# Varying a nanobody against a HicB family antitoxin

The target was a type II toxin-antitoxin system HicB family antitoxin from a Chloroflexota bacterium.

Target sequence: MKLEEYLAIPYRLVAYSAEAADGTWRRYAAYPEIGCVSEADTPWEAQEQLEEQRVRYIIDHVQRGEPIPVPRPPLKSLTTVLDVERLGFARWLVETEQLNEGE

Starting nanobody, numbered sequentially along the chain: QVQLQESGGGLVMTGGSLRLSCAVSGRTFDIKTMAWFRQAPGKEREFVSGMKWRDGKTYSADSVKDRFTISRDKTKNTVYLQMNSLKPEDTAVYYCAASLIGVEELIYIEEFYSYWGQGTQVTVSS

Modelled complex:
């Protein structure tokens, strides 16, 4: 499996917010299947940090030859690539009317 | 990558004790948190007790913290739930779960657990 295929694996995304004792909100985002988790002041920051962790996790494991979990097949670059930055973290919900093509 | 298998469930009288076991195999190095959850008929699954894998710090739901104790045997890769002073309301399917995430604030939230056993039935009769 190529690097770009690993980067297209749709991991389960979990987002969670909890109110801290001081009334501020903590925002968590995670890919539990690969143990990536982030915490930030806003949901968008948490998701951006999480994506950096996912990419770093995948690149590091490919470079070391370590196994990468494949709970679902990679999205195909020709028919199912979603613009992750614009759609955020809903790529496993490929129920939009149009799918972006890409590499 | 991680497989979990519960055992030790069964029928027990009110006031009795039972010890559940969860055998952990596979890539156990990646595990950060282990927990027990339970689901009674017609109810949502709820957190019972959890443990941070490395330091052994434990957490329990208020309803069970005086009666249930989570523990581990590192040499056997096994997690236990000792259940004492059992009540009919403890009747449920008990699930062992493992998470690759070690954030303490998330230990009671089932969505952060990636690996689950099949569950073992515990029935407490009057």
């Amino acid at each position: 499996m190529k690097l770009e295929e690993y980067l297209a694996i749709p991991y389960r995304l979990v987002a969670y917010s909890a109110e801290a004792a001081d009334g501020t909100w903590r925002r968590y985002a995670a890919y539990p299947e690969i143990g990536c988790v982030s915490e930030a002041d806003t949901p968008w920051e948490a998701q951006e940090q999480l994506e950096e962790q996912r990419v770093r996790y995948i690149i590091d494991h490919v470079q070391r030859g370590e196994p990468i979990p494949v709970p679902r097949p990679p999205l195909k670059s020709l028919t199912t690539v979603l613009d992750v930055e614009r759609l955020g973290f809903a790529r496993w919900l490929v129920e939009t009317e149009q799918l972006n093509e890409g590499e | 990558q991680v497989q979990l298998q519960e055992s030790g469930g069964g029928l027990v009288m009110t006031g009795g004790s039972l010890r559940l076991s969860c055998a952990v195999s596979g890539r156990t190095f990646d595990i950060k948190t282990m927990a027990w959850f339970r689901q009674a008929p017609g109810k949502e699954r709820e957190f019972v007790s959890g443990m941070k894998w490395r330091d052994g710090k434990t957490y329990s739901a208020d309803s069970v913290k005086d009666r249930f104790t989570i523990s581990r045997d590192k040499t056997k890769n096994t997690v236990y739930l000792q259940m004492n002073s059992l009540k009919p309301e403890d009747t449920a399917v008990y699930y062992c779960a493992a998470s690759l995430i070690g954030v303490e604030e998330l230990i009671y939230i089932e969505e952060f657990y990636s690996y689950w056993g099949q569950g073992t039935q515990v029935t407490v009769s009057s």

All structures and binding outcomes here were estimated by computation, and none was measured.

## 1. Binder positions 101, 108 and 113

Changing isoleucine 101 to lysine, tyrosine 108 to lysine and tyrosine 113 to aspartate was predicted to weaken binding greatly relative to the parent, here the starting design. No reliable complex emerged. In the parent's CDR3 loop, Ile101 lay against target Pro32, Gly35 and Val37, Tyr113 hydrogen-bonded to target Arg12 through the backbone, and Tyr108 had no steady contact. A charge on that nonpolar patch may have been costly, but the changes could not be separated.

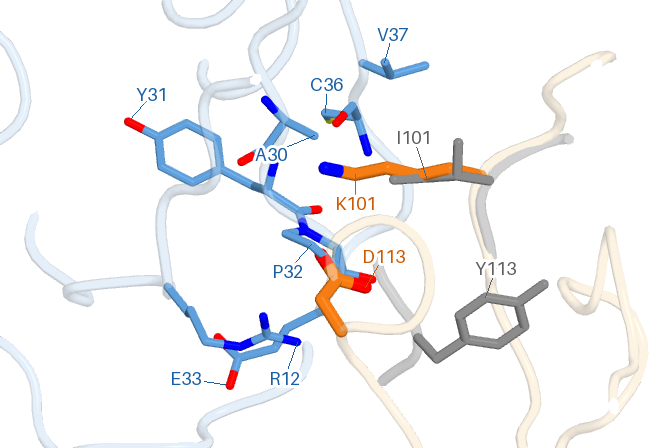
Isoleucine 101 to lysine and tyrosine 113 to aspartate, laid onto the parent's pose near target Arg12, Pro32 and Val37, with old side chains gray, new ones orange and target residues blue. Only one of the repeated predictions is pictured each time, with dashes for its possible hydrogen bonds; the text follows the consensus of the predictions, so the two can differ.

## 2. Binder positions 101, 105 and 109

With isoleucine 101 changed to leucine, glutamate 105 to isoleucine and isoleucine 109 to leucine, the variant scored far below the parent. Its placement was uncertain. Glu105 had formed a salt bridge with target Arg26, which isoleucine cannot make, and Ile109 had rested on target Tyr16. The leucines kept the greasy character but shifted the branch point, which might also have spoiled the fit.

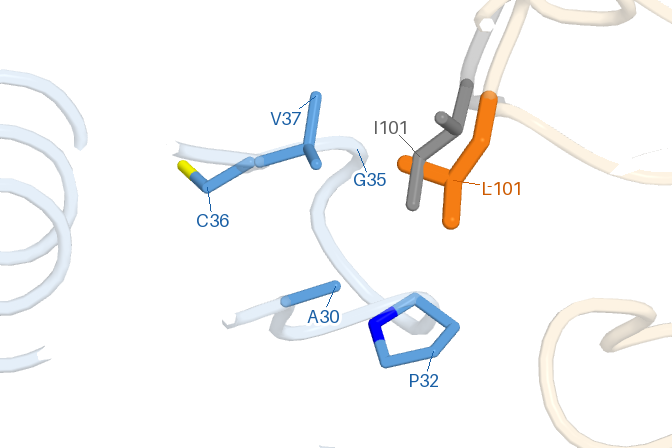
Isoleucine 101 to leucine, beside target Pro32, Gly35 and Val37.

## 3. Binder positions 100, 106 and 113

The calculation strongly disfavored changing leucine 100 to phenylalanine, leucine 106 to methionine and tyrosine 113 to aspartate. It gave no dependable pose. The parent's Leu100 met target Ile34 and Gly35, while Leu106 nestled against target Tyr16 and Tyr28. A bulkier ring or a more flexible chain may have fitted poorly, although the aspartate could equally have been responsible.

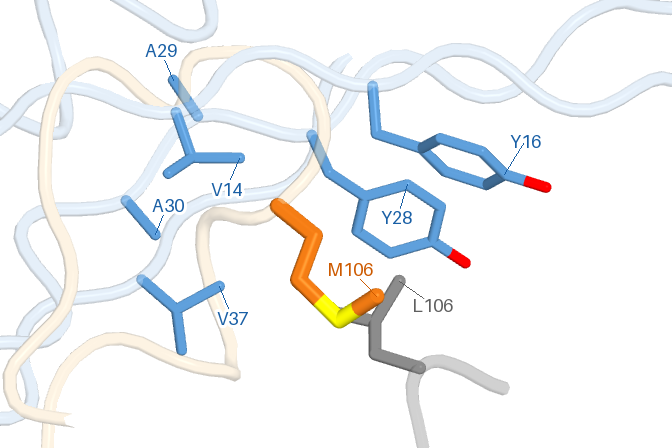
Leucine 106 to methionine, laid onto the parent's pose near target Tyr16 and Tyr28.

## 4. Binder positions 106, 108 and 114

This variant changed leucine 106 to valine, tyrosine 108 to phenylalanine and serine 114 to tryptophan, and it underperformed badly in silico. Its contacts could not be trusted. Valine has less reach toward the target tyrosines, and tryptophan needs far more room than Ser114, which had hydrogen-bonded to the backbone of target Pro32. Either could have contributed.

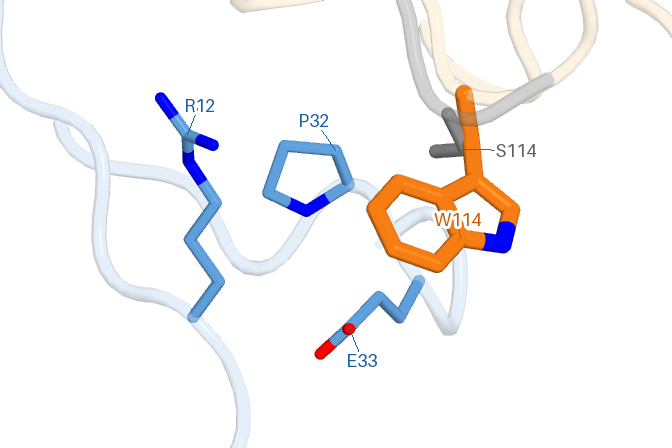
Serine 114 to tryptophan, near target Arg12, Pro32 and Glu33.

## 5. Binder position 105

Changing only glutamate 105 to leucine was expected to reduce affinity. The salt bridge to target Arg26 disappeared. Leu105 touched target Ala20 instead, and binder Val103 gained contact with target Tyr28. The added nonpolar contact apparently did not repay the loss of the charge pair.

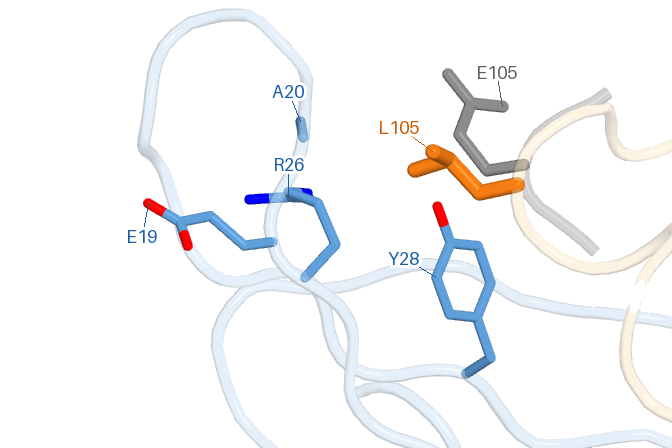
Glutamate 105 to leucine, with target Ala20, Arg26 and Tyr28.

## 6. Binder position 114

A change of serine 114 to alanine was predicted to strengthen binding, and this variant became the parent. The hydrogen bond to the backbone of target Pro32 gave way to packing against that proline. A hydroxyl must give up water to bond at an interface, so its net benefit can be small. A methyl group may simply have suited this spot better.

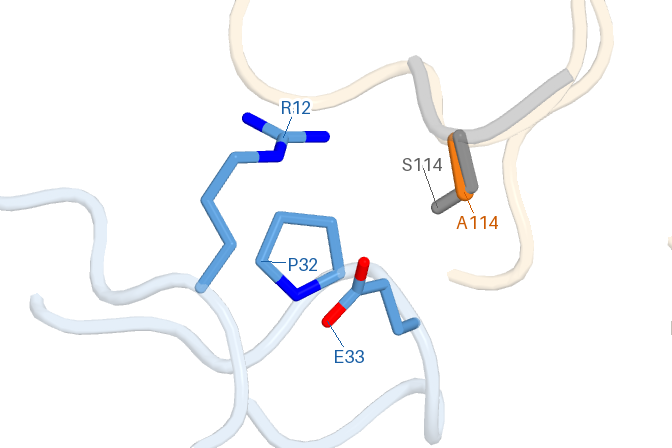
Serine 114 to alanine, next to target Pro32 and Glu33.

## 7. Binder positions 100, 101 and 114

Changing leucine 100 to isoleucine, isoleucine 101 to glutamine and alanine 114 to lysine left the variant scoring far below its new parent. It could not be docked convincingly. All three original side chains had lain along the target stretch from Pro32 to Val37. Replacing compact hydrocarbons with longer polar or charged groups plausibly disturbed that packing, though no single cause was isolated.

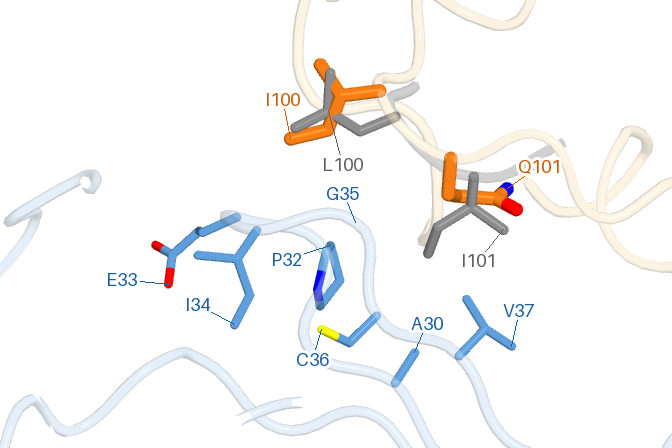
Leucine 100 to isoleucine and isoleucine 101 to glutamine, near target Pro32, Ile34, Gly35 and Val37.

## 8. Binder positions 27, 103 and 112

The variant changing arginine 27 to lysine, valine 103 to isoleucine and phenylalanine 112 to tryptophan underperformed the parent in silico. In CDR1, Arg27 had leaned on target Pro67, whereas Lys27 only grazed Pro67 and His61. Ile103 kept target Val37 and added Tyr28, and Trp112 retained the phenylalanine's partners, target Val14, Tyr16 and Ala30. The looser CDR1 contact or crowding from the larger side chains may explain the decline.

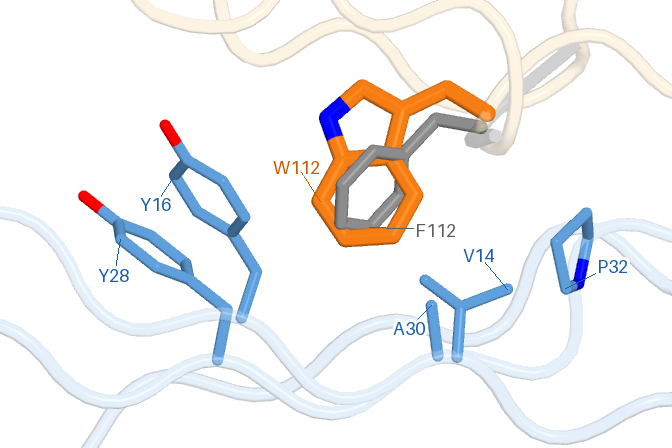
Phenylalanine 112 to tryptophan, against target Val14, Tyr16 and Ala30.

## 9. Binder positions 100, 101 and 106

Changing leucine 100 to methionine, isoleucine 101 to leucine and leucine 106 to tyrosine was expected to reduce affinity sharply. The model found no convincing binding mode. The replacements were largely hydrophobic, yet they reshaped contacts with both the target's Gly35 region and its Tyr16 and Tyr28 rings. This suggested that shape mattered as well as greasiness.

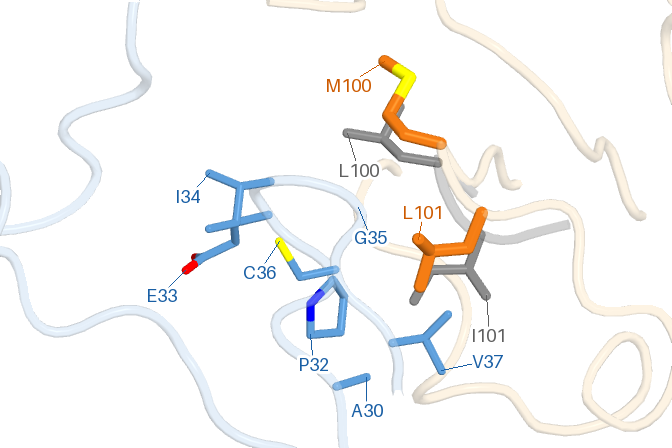
Leucine 100 to methionine and isoleucine 101 to leucine, laid onto the parent's pose near target Pro32, Ile34, Gly35 and Val37.

## 10. Binder position 31

With isoleucine 31 changed to valine, the variant scored about level with the parent and was not kept. Neither side chain at this CDR1 position touched the target consistently, so trimming one carbon probably left the interface much as it was.

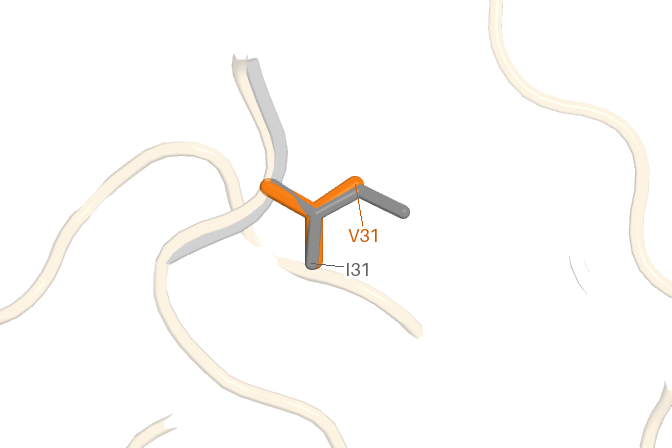
Isoleucine 31 to valine, with no target residue close enough to be drawn.

## 11. Binder positions 31, 33 and 108

The calculation favored changing isoleucine 31 to valine, threonine 33 to valine and tyrosine 108 to arginine, and all three were carried into the next parent. None of these positions had steady target contact before or after, so the contacts did not explain the gain. Since Val31 alone had made little difference, the other changes or the combination presumably mattered, perhaps through loop shape or overall charge.

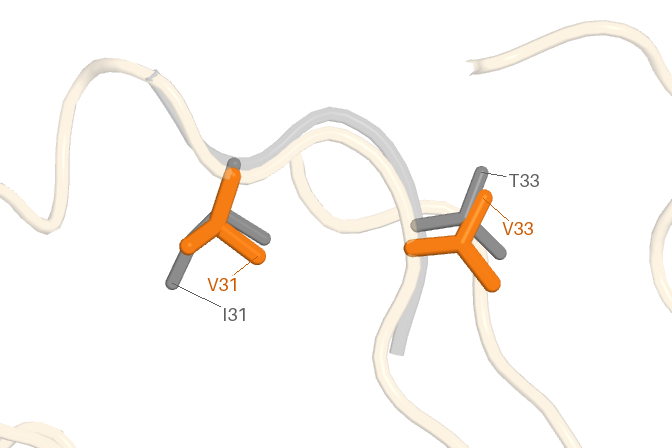
Isoleucine 31 to valine and threonine 33 to valine, with no target residue close enough to be drawn.

## 12. Binder positions 106, 112 and 115

Changing leucine 106 to valine, phenylalanine 112 to tyrosine and tyrosine 115 to serine was predicted to weaken binding severely. The resulting arrangement was too uncertain to read. Valine shortened a side chain that had reached target Tyr16 and Tyr28, and Tyr112 may have brought an unpartnered hydroxyl toward target Val14 and Ala30. Binder Tyr115 had only brushed target Glu33, but it could have supported the loop.

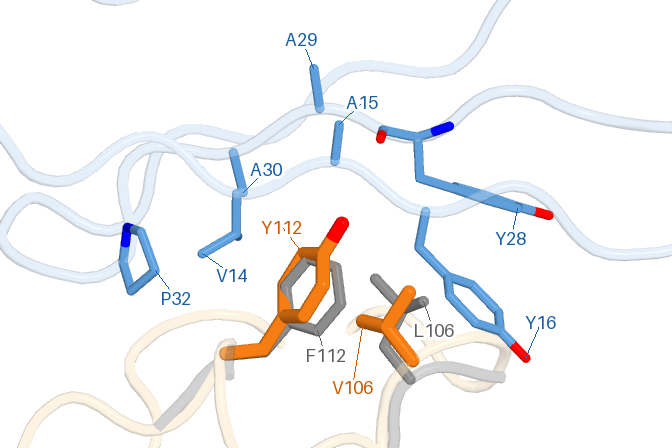
Leucine 106 to valine and phenylalanine 112 to tyrosine, near target Val14, Tyr16, Tyr28 and Ala30.

## 13. Binder positions 109, 111 and 115

A variant changing isoleucine 109 to aspartate, glutamate 111 to tryptophan and tyrosine 115 to valine scored far below the parent. Asp109 stayed against target Tyr16 and added a hydrogen bond to it. Like the glutamate, Trp111 touched target Val14 and made a backbone hydrogen bond to Arg12. However, Val115 lost the faint contact with target Glu33, and the unchanged binder Ala114 came away from Pro32 and Glu33. That loosening, or the cost of partly burying an aspartate, may have outweighed the new bond.

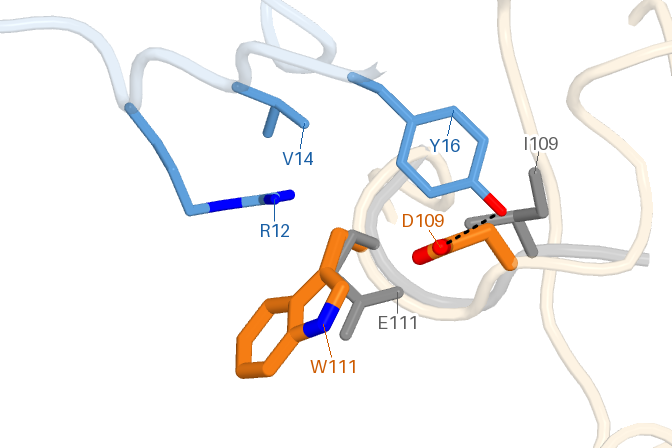
Isoleucine 109 to aspartate and glutamate 111 to tryptophan, with target Arg12, Val14 and Tyr16.

## 14. Binder positions 100, 111 and 112

Changing leucine 100 to glycine, glutamate 111 to leucine and phenylalanine 112 to tyrosine was heavily disfavored by the calculation. No trustworthy pose was obtained. Glycine removed the side chain that had covered target Ile34 and Gly35 and probably made CDR3 more flexible. The other changes altered the residues beside target Val14, so the blame could not be assigned.

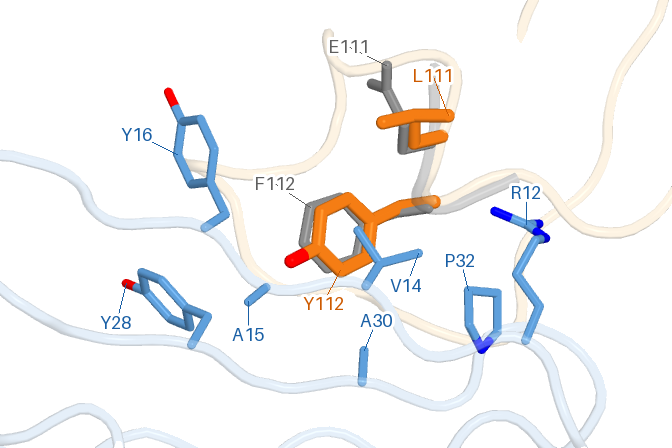
Glutamate 111 to leucine and phenylalanine 112 to tyrosine, near target Arg12, Val14, Tyr16 and Ala30.

## 15. Binder positions 106, 109 and 115

With leucine 106 changed to isoleucine, isoleucine 109 to tryptophan and tyrosine 115 to asparagine, the variant underperformed in silico by a wide margin. Ile106 still met target Tyr16 and Tyr28, Trp109 both touched and hydrogen-bonded to Tyr16, and Asn115 lost the light contact with target Glu33. These modest differences did not explain so large a drop. As in variant 13, a new bond to Tyr16 was not enough to yield an improvement.

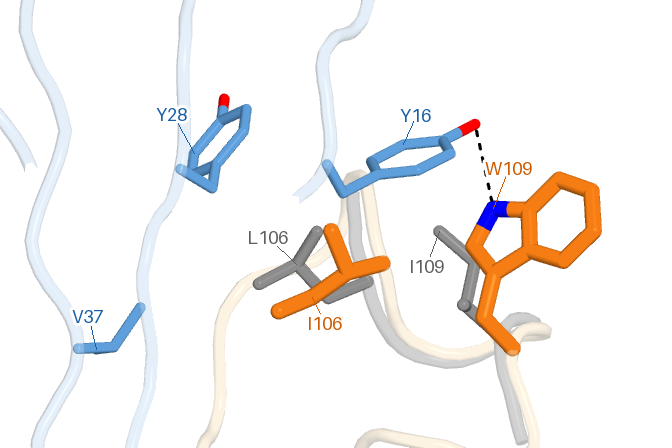
Leucine 106 to isoleucine and isoleucine 109 to tryptophan, beside target Tyr16 and Tyr28.

## 16. Binder position 111

On its own, changing glutamate 111 to tryptophan was predicted to weaken binding. Trp111 spread over target Val14, Tyr16, Ala30 and Pro32, but the backbone hydrogen bond to Arg12 was lost, and binder Phe112 no longer reached Val14, Tyr16 or Ala30. The large ring seemed to have taken its neighbor's place. That exchange did not appear in variant 13, so the tryptophan's effect probably depended on the surrounding loop.

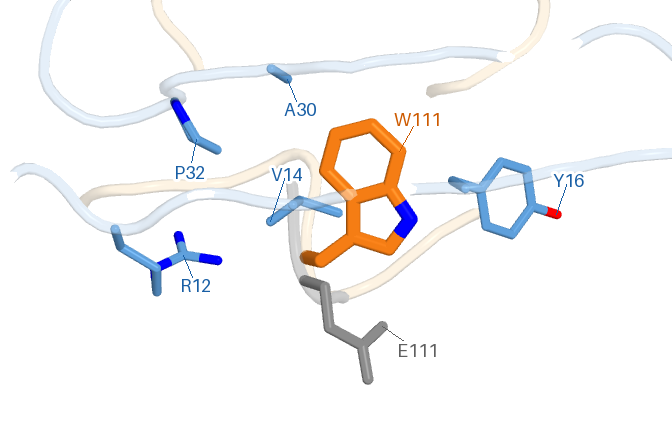
Glutamate 111 to tryptophan, with target Arg12, Val14, Tyr16, Ala30 and Pro32.

## The best design and what the target wants

Variant 11 was the best overall, scoring far above the starting design with a confidently predicted interface. It carried isoleucine 31 to valine, threonine 33 to valine, tyrosine 108 to arginine and serine 114 to alanine.

Final sequence: QVQLQESGGGLVMTGGSLRLSCAVSGRTFDVKVMAWFRQAPGKEREFVSGMKWRDGKTYSADSVKDRFTISRDKTKNTVYLQMNSLKPEDTAVYYCAASLIGVEELIRIEEFYAYWGQGTQVTVSS

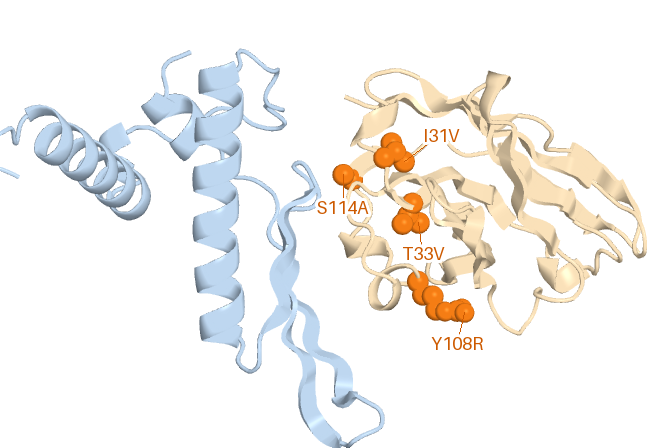
The whole final complex, with the target pale blue, the binder pale orange and the side chains that differ from the start as orange spheres.

The predictions favored a CDR3 that covered the target's strands and adjoining loop with closely fitted nonpolar side chains. Binder Leu100, Ile101 and Val103 covered target Pro32, Ile34, Gly35 and Val37. Binder Leu106 and Ile109 met the target tyrosines, both touching Tyr16 and the leucine also Tyr28, while Phe112 sat on target Val14, Tyr16 and Ala30. Binder Glu111 and Tyr113 made backbone hydrogen bonds to target Arg12, and Arg27 in CDR1 rested on target Pro67.

The clearest preferences came from single changes: an acidic residue at binder position 105 to pair with target Arg26, a small nonpolar alanine at 114 against target Pro32 and Glu33, and glutamate rather than bulky tryptophan at 111. Val33 and Arg108 belonged to a favored combination, though their roles remained unclear.

The calculations argued against breaking the salt bridge or displacing Phe112. They also disfavored every variant that altered binder position 100, 101, 106, 109, 112 or 115, even conservatively. Those changes always came in groups, so they supported preserving the fitted surface as a whole without proving any one residue indispensable.